Nanobody mutations against a Chloroflexota Smr domain-containing protein

The target is an Smr domain-containing protein from a Chloroflexota bacterium: MADLGTPGEPVLDLHGLRVAEAVRRTNGFLFGEQARGTISVRIVTGHGTGAVKEAIRELLRGHPAVASARPALRTDAAMLVLLKPPRAGRRP

The starting nanobody, numbered sequentially along its chain, is: QVQLQESGGGLVQAGGSLRLSCAASGNISSDNPMGWYRQAPGKEREFVAAIRGSDNTYYADSVKGRFTISRDNAKNTVYLQMNSLKPEDTAVYYCASGNLEYWGQGTQVTVSS

Folding the sequences together gives this model.
């Protein structure tokens, strides 16, 4: 539990994916989690050549569902993302 | 497990200020998201502000510039400084954590005109 993420937080793992597929999956993940009312997620890009990491950083920078994003403290192979809510929830 | 306890609500005149606190118990790191939501009678609960880490913040448009969320990790406490309060800010304010898995009991804020 002592990693840099939130326990139980949704995680998208993009290891081994090509850039185009990583971008597609990230888009679906961000909008899907936003619609559920999720406020934070973690995206794991791996270290690889860095192509997926850079593509995802660029995607997150202007993404309509993303309030802010930053690399995890101890590794830049993961992004910690704060999502914009879709609307106020109906539950306490 | 995380338990959240709000405090600092009350009655205040329009234009006034209040500071809400949310004390958390249990294992909370600065990477855990914390947020404030509010619900007025007969309305859906709405997002107010969120923080992840020390400076990763986001505000609803209706409160931007007037409210500030902050965090003291040493005390496991999140704050909502509410300035320039308006009657439409009247609501029960809830603290939430863990992608809304944990909620406090709520604290009433009433802004008189």
């Amino acid at each position: 539990m002592a990693d840099l993420g939130t326990p139980g937080e949704p995680v998208l793992d993009l290891h081994g994916l090509r850039v185009a597929e990583a971008v597609r999956r990230t888009n679906g993940f961000l909008f899907g989690e936003q619609a559920r009312g999720t406020i934070s997620v973690r995206i794991v890009t791996g270290h690889g050549t860095g192509a997926v990491k850079e593509a995802i950083r660029e995607l997150l920078r202007g993404h309509p569902a993303v309030a802010s994003a930053r690399p995890a403290l101890r590794t830049d192979a993961a992004m910690l993302v704060l999502l914009k809510p879709p609307r106020a929830g109906r539950r306490p | 497990q995380v338990q959240l306890q709000e405090s600092g609500g009350g009655l205040v005149q329009a234009g006034g200020s209040l500071r809400l606190s949310c004390a958390a118990s249990g294992n909370i790191s600065s990477d855990n998201p914390m947020g404030w939501y509010r619900q007025a009678p007969g309305k859906e609960r709405e997002f107010v502000a969120a923080i992840r880490g020390s400076d990763n913040t986001y505000y609803a448009d209706s409160v931007k510039g007037r409210f500030t969320i902050s965090r003291d990790n040493a005390k496991n406490t999140v704050y909502l400084q509410m300035n320039s309060l308006k009657p439409e800010d009247t609501a029960v304010y809830y603290c939430a954590s863990g992608n809304l898995e944990y909620w406090g009991q709520g604290t009433q804020v009433t802004v008189s005109s």

All structures and binding outcomes here are computed predictions, and none has been measured.

Were the binder to take on Tyr58 to Trp in CDR2 and Asn99 to Glu in CDR3, the predicted result would be weaker binding. Neither this mutant nor the starting design has a reliable placement on the target, so contacts cannot explain the loss. The starting design remains the baseline.

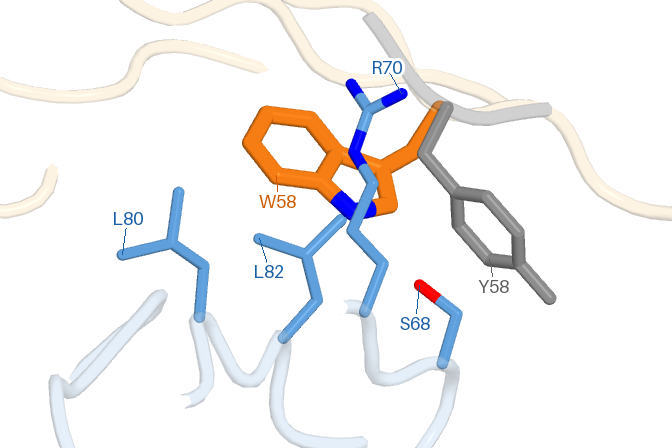
Tyr58 to Trp, with the old binder overlaid on the new pose, shows the old side chain in gray, the new in orange and target Ser68, Arg70, Leu80 and Leu82 in blue. Only one of the repeated predictions is pictured each time, with dashes for its possible hydrogen bonds; the text goes by what most predictions agree on, which may be fewer bonds.

The thing to know about Pro33 to Gly, Arg52 to Tyr, Asn56 to Ser and Leu100 to Val is that together they weaken the predicted interaction. The mutations span all three CDRs, and the pose stays too uncertain to blame any one of them.

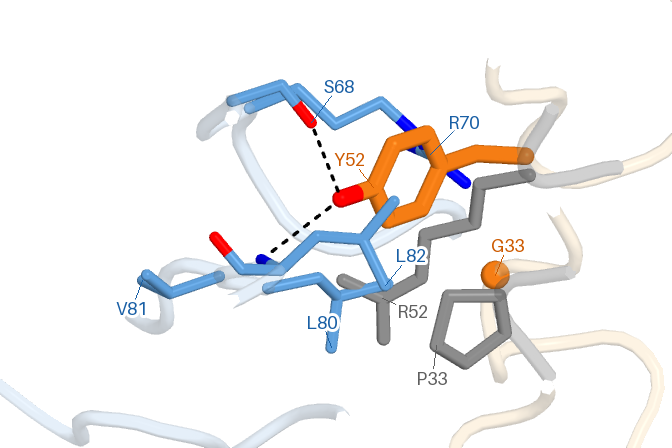
Arg52 to Tyr and Pro33 to Gly are overlaid beside target Ser68, Arg70, Leu80 and Leu82.

In the mutant with Asn32 to His in CDR1 and Arg52 to Ser in CDR2, modelled binding is weaker than in the baseline. It gains a ring and gives up a long, positively charged side chain, with no dependable pose to show what either does.

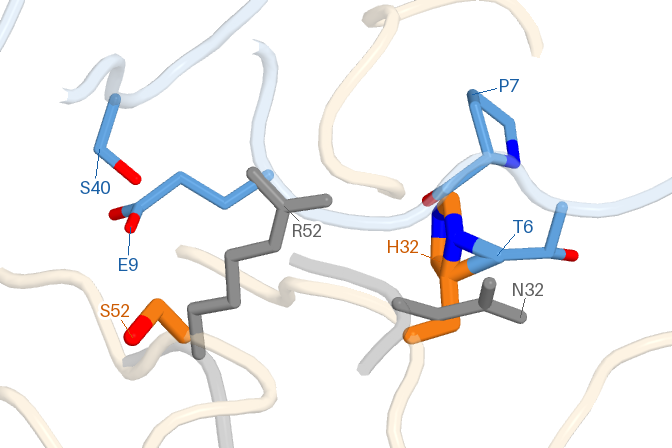
Arg52 to Ser and Asn32 to His are overlaid beside target Thr6, Pro7, Glu9 and Ser40.

The verdict on Asp31 to Glu in CDR1, with Gly53 to Ala, Asp55 to Glu and Asn56 to Thr in CDR2, is reduced predicted binding. These modest changes preserve charge and leave the binder's placement unresolved.

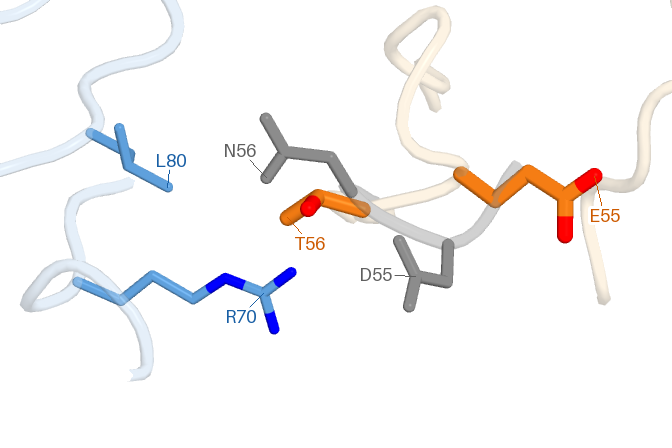
Asn56 to Thr and Asp55 to Glu are overlaid beside target Arg70 and Leu80.

Were the binder to carry Asn32 to Thr, Arg52 to Phe, Thr57 to Val and Asn99 to Lys, binding would be expected to fall. CDR2 becomes more hydrophobic and CDR3 gains a positive charge, but no trustworthy interface emerges.

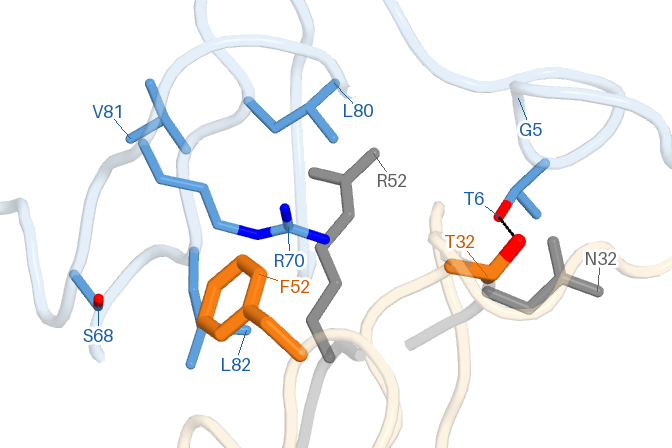
Arg52 to Phe and Asn32 to Thr appear with target Thr6, Arg70, Leu80 and Leu82.

The thing to know about Ser29 to Asn and Pro33 to Leu, both in CDR1, is that they lower predicted binding. Replacing proline may loosen the loop, though the pose is again too uncertain to support an explanation.

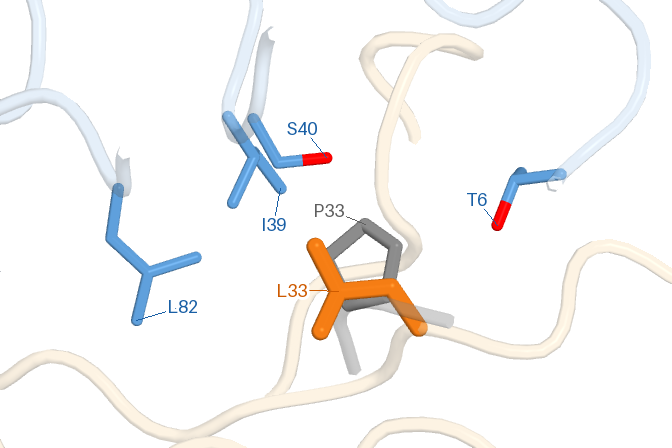
Pro33 to Leu appears with target Thr6, Ile39, Ser40 and Leu82.

In the mutant with Asn56 to Met in CDR2 and Leu100 to Asn in CDR3, predicted binding is far stronger than in the baseline. The binder now has a well-defined pose. Met56 lies across two target strands, against Ser68, Ala69 and Arg70 on one and Leu80, Val81 and Leu82 on the other, while Asn100 rests on target Ile39. Flexible, nonpolar methionine plausibly suits this largely hydrophobic patch better than asparagine, but neither mutation can be credited alone. Both enter the new baseline.

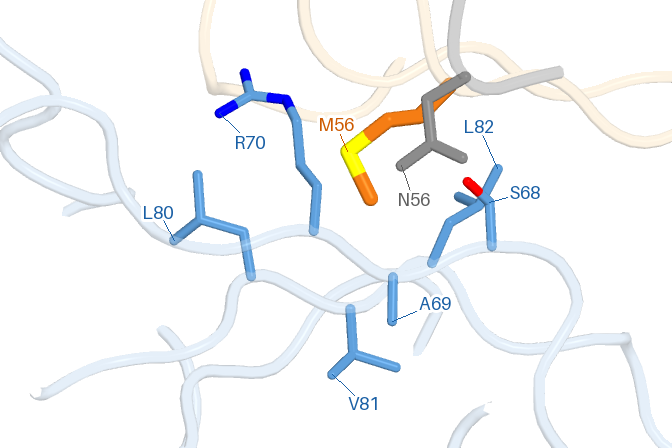
Asn56 to Met appears with target Ser68, Ala69, Arg70, Leu80, Val81 and Leu82.

The verdict on Asn32 to Tyr, Arg52 to Tyr, Gly53 to Leu and Asn100 to Leu is greatly reduced predicted binding. In the baseline, Asn32 touches target Thr6, and Gly53 has no stable partner. Arg52 forms a salt bridge with target Glu9, leans on Ser40 and Leu80, and hydrogen-bonds to the backbone of Val41 and Val81. The mutant no longer settles into a reliable pose. Losing the arginine is a likely cause, although the added bulk or the return of Leu100 may contribute.

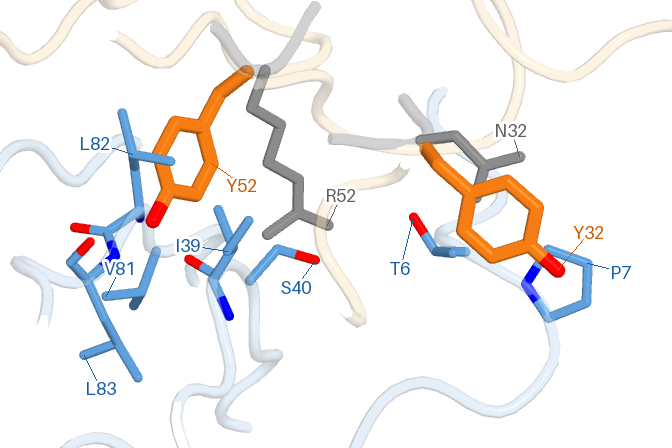
Arg52 to Tyr and Asn32 to Tyr are laid onto the baseline pose beside target Thr6, Ile39, Ser40 and Val81.

Were the binder to take on Met56 to Trp alone, the predicted result would be weaker binding. Tryptophan covers the same target residues and adds a hydrogen bond to Ser68, and CDR3 gains contacts with target Gly37 and Ile39. However, binder Pro33 and Arg52 stop packing against target Ser40, and Arg52 trades its hydrogen bond to the Val41 backbone for one to Ser40. The rigid ring seems to shift its neighbours, so the baseline keeps methionine.

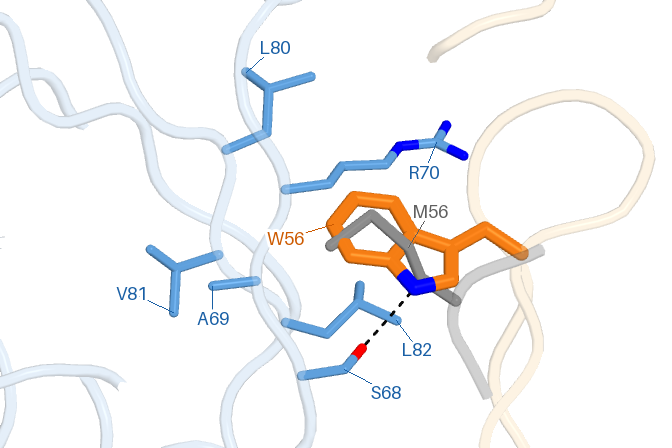
Met56 to Trp appears with target Ser68, Ala69, Arg70, Leu80, Val81 and Leu82.

The thing to know about Arg52 to Phe is that it sharply weakens the modelled interaction. The ring sits against target Ser40, Leu80, Val81 and Leu82, and binder Asn99 gains contact with target Ile39. Phenylalanine, however, can neither pair with target Glu9 nor donate side-chain hydrogen bonds to the target backbone. This single mutation suggests that hydrophobic packing cannot replace arginine's polar contacts.

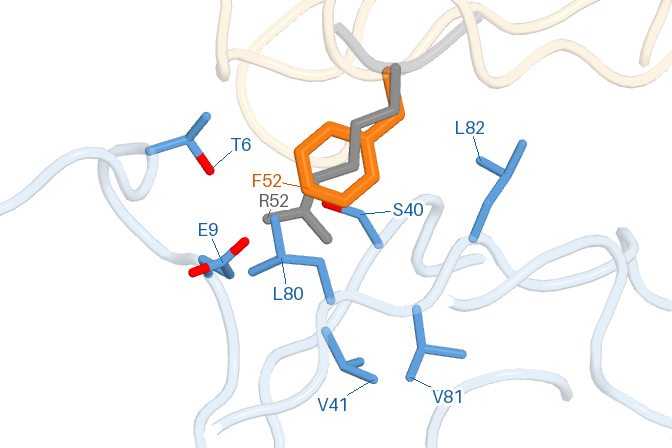
Arg52 to Phe appears with target Glu9, Ser40, Val41, Leu80 and Val81.

In the mutant with Arg52 to His and Asn99 to Tyr, computed binding is far weaker than in the baseline, and the pose becomes uncertain. Histidine is short and mostly uncharged, so it probably cannot reproduce arginine's network. Tyrosine may also disrupt the hydrogen bonds that Asn99 makes to the backbone of target Ile39 and Ser40.

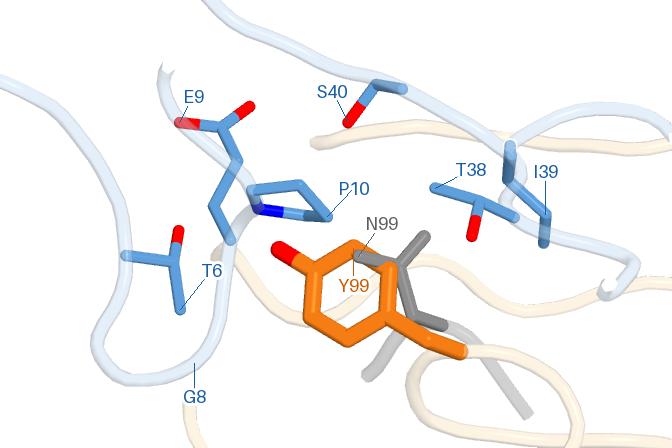
Asn99 to Tyr appears with target Glu9, Thr38, Ile39 and Ser40.

The verdict on Thr57 to Met in CDR2 is improved predicted binding. Both side chains only graze target Leu82, so the contacts do not explain the gain. Met57 joins the baseline.

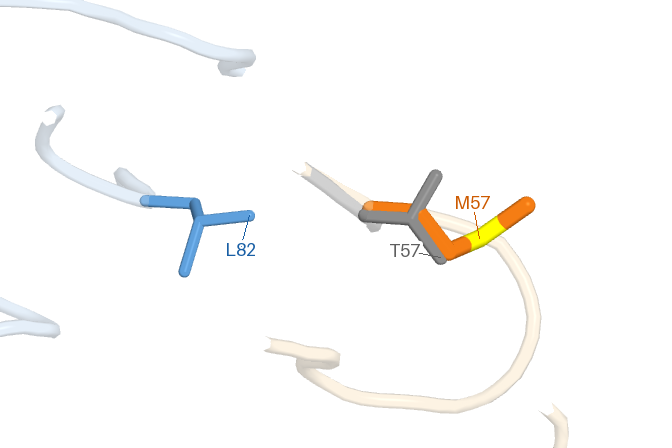
Thr57 to Met appears with target Leu82.

Were the binder to adopt Met34 to Phe and Gly35 to Asn in CDR1, with Gly98 to Ser and Glu101 to Tyr in CDR3, predicted binding would improve. None of the old residues holds a steady contact. Tyr101 now lies against target Thr6 and Pro7 and hydrogen-bonds to the Gly5 backbone. Asn35 meets target Ile39, Ser98 brushes target Thr6, and Phe34 has no lasting contact.

Nearby, binder Asn100 gains a hydrogen bond to the backbone of target Gly37, and binder Tyr102 gains packing and a hydrogen bond with target Thr6. Engaging the target's N-terminal loop may account for the improvement, though no mutation is isolated. All four join the baseline.

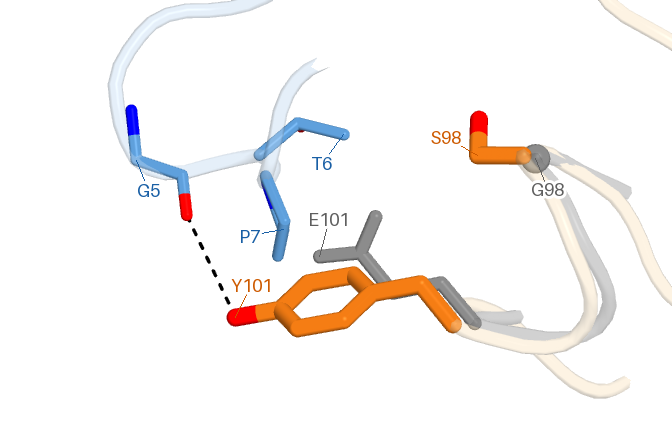
Glu101 to Tyr and Gly98 to Ser appear with target Gly5, Thr6 and Pro7.

The thing to know about Arg52 to Pro is that it greatly weakens the predicted interaction, leaving no credible pose. In the baseline, Arg52 sits near the like charge of target Arg42, but any relief from that repulsion is apparently outweighed. Proline offers neither the salt bridge nor the hydrogen bonds, and it may distort CDR2.

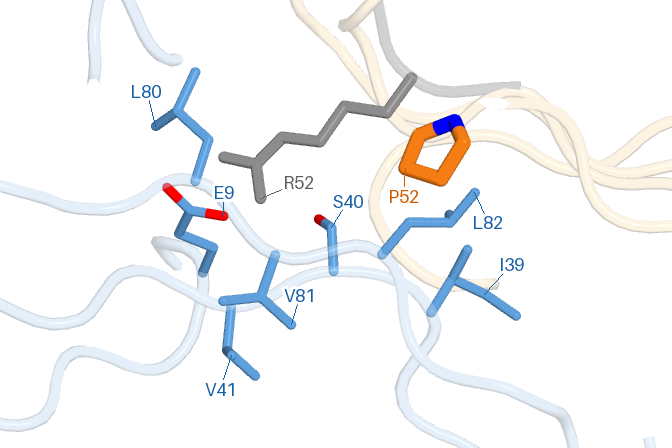
Arg52 to Pro is laid onto the baseline pose beside target Glu9, Ser40, Val41 and Val81.

In the mutant with Asp31 to Asn and Asn35 to His, both in CDR1, predicted binding is weaker than in the baseline. Asp31 skims target Arg42 and Leu80, while Asn31 skims Thr6, Arg70 and Leu80. His35 keeps the contact with target Ile39. Binder Asn32 gains contact with target Thr6, and Arg52 is no longer close to target Arg42, but Tyr102 loses its hold on Thr6. That loss may outweigh the gains, and neither mutation is kept.

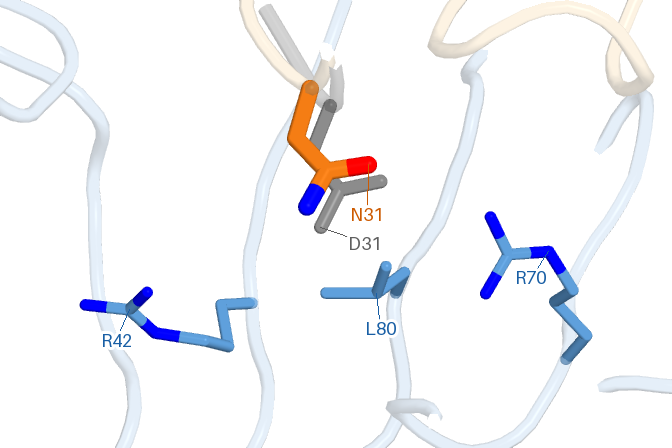
Asp31 to Asn appears with target Arg42, Arg70 and Leu80.

The verdict on Pro33 to Thr in CDR1 and Tyr58 to Ile in CDR2 is reduced predicted binding. Thr33 keeps proline's contacts with target Ile39 and Ser40 and adds a hydrogen bond to Ser40. Ile58 keeps tyrosine's contacts with target Ala67, Lys84 and Pro85 and adds Leu82. Binder Asp31 gains packing against target Leu80, but Asn100 loses its hydrogen bond to target Gly37. That bond, proline's rigidity or tyrosine's broad ring may matter more than the additions.

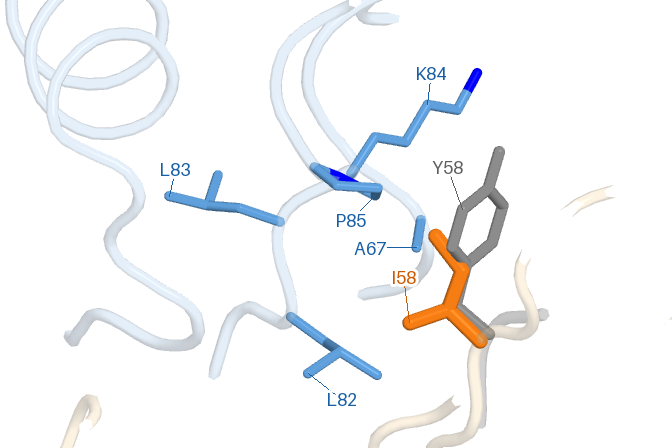
Tyr58 to Ile appears with target Ala67, Leu82, Lys84 and Pro85.

The best design carries Met34 to Phe, Gly35 to Asn, Asn56 to Met, Thr57 to Met, Gly98 to Ser, Leu100 to Asn and Glu101 to Tyr. It has a confidently modelled interface and is predicted to bind far better than the start.

Its sequence is: QVQLQESGGGLVQAGGSLRLSCAASGNISSDNPFNWYRQAPGKEREFVAAIRGSDMMYYADSVKGRFTISRDNAKNTVYLQMNSLKPEDTAVYYCASSNNYYWGQGTQVTVSS

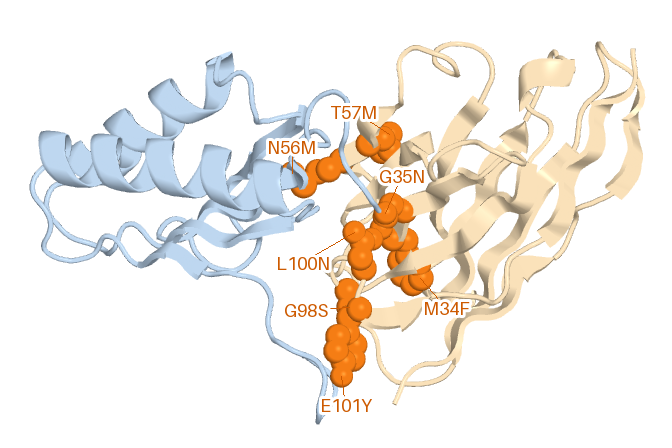
The final complex shows the target in pale blue, the binder in pale orange and the mutated side chains as orange spheres.

Against this target, the predictions favor a CDR2 that combines polar anchoring with hydrophobic packing. The clearest preference is for arginine at binder position 52, reaching target Glu9 and the backbone of Val41 and Val81. Flexible methionine suits position 56, over the target strands bearing Ala69 and Leu82. Asp55 pairs with target Arg70, while Tyr58 and framework Phe47 set their rings against target Pro85, though these roles are not tested singly. Met57 is favored for reasons the contacts leave open.

In the other loops, the predictions favor Pro33 and Asn35 against target Ile39, and asparagines at 99 and 100 that hydrogen-bond to the backbone of target Gly37, Ile39 and Ser40. Tyrosines at 101 and 102 offer packing and hydrogen bonds to the target loop from Asp3 through Pro7. These preferences rest on modelled contacts and grouped mutations, so they are less certain. The changes to avoid are replacing Arg52, enlarging Met56 to tryptophan, and trading hydrogen bonds to the target backbone for extra packing.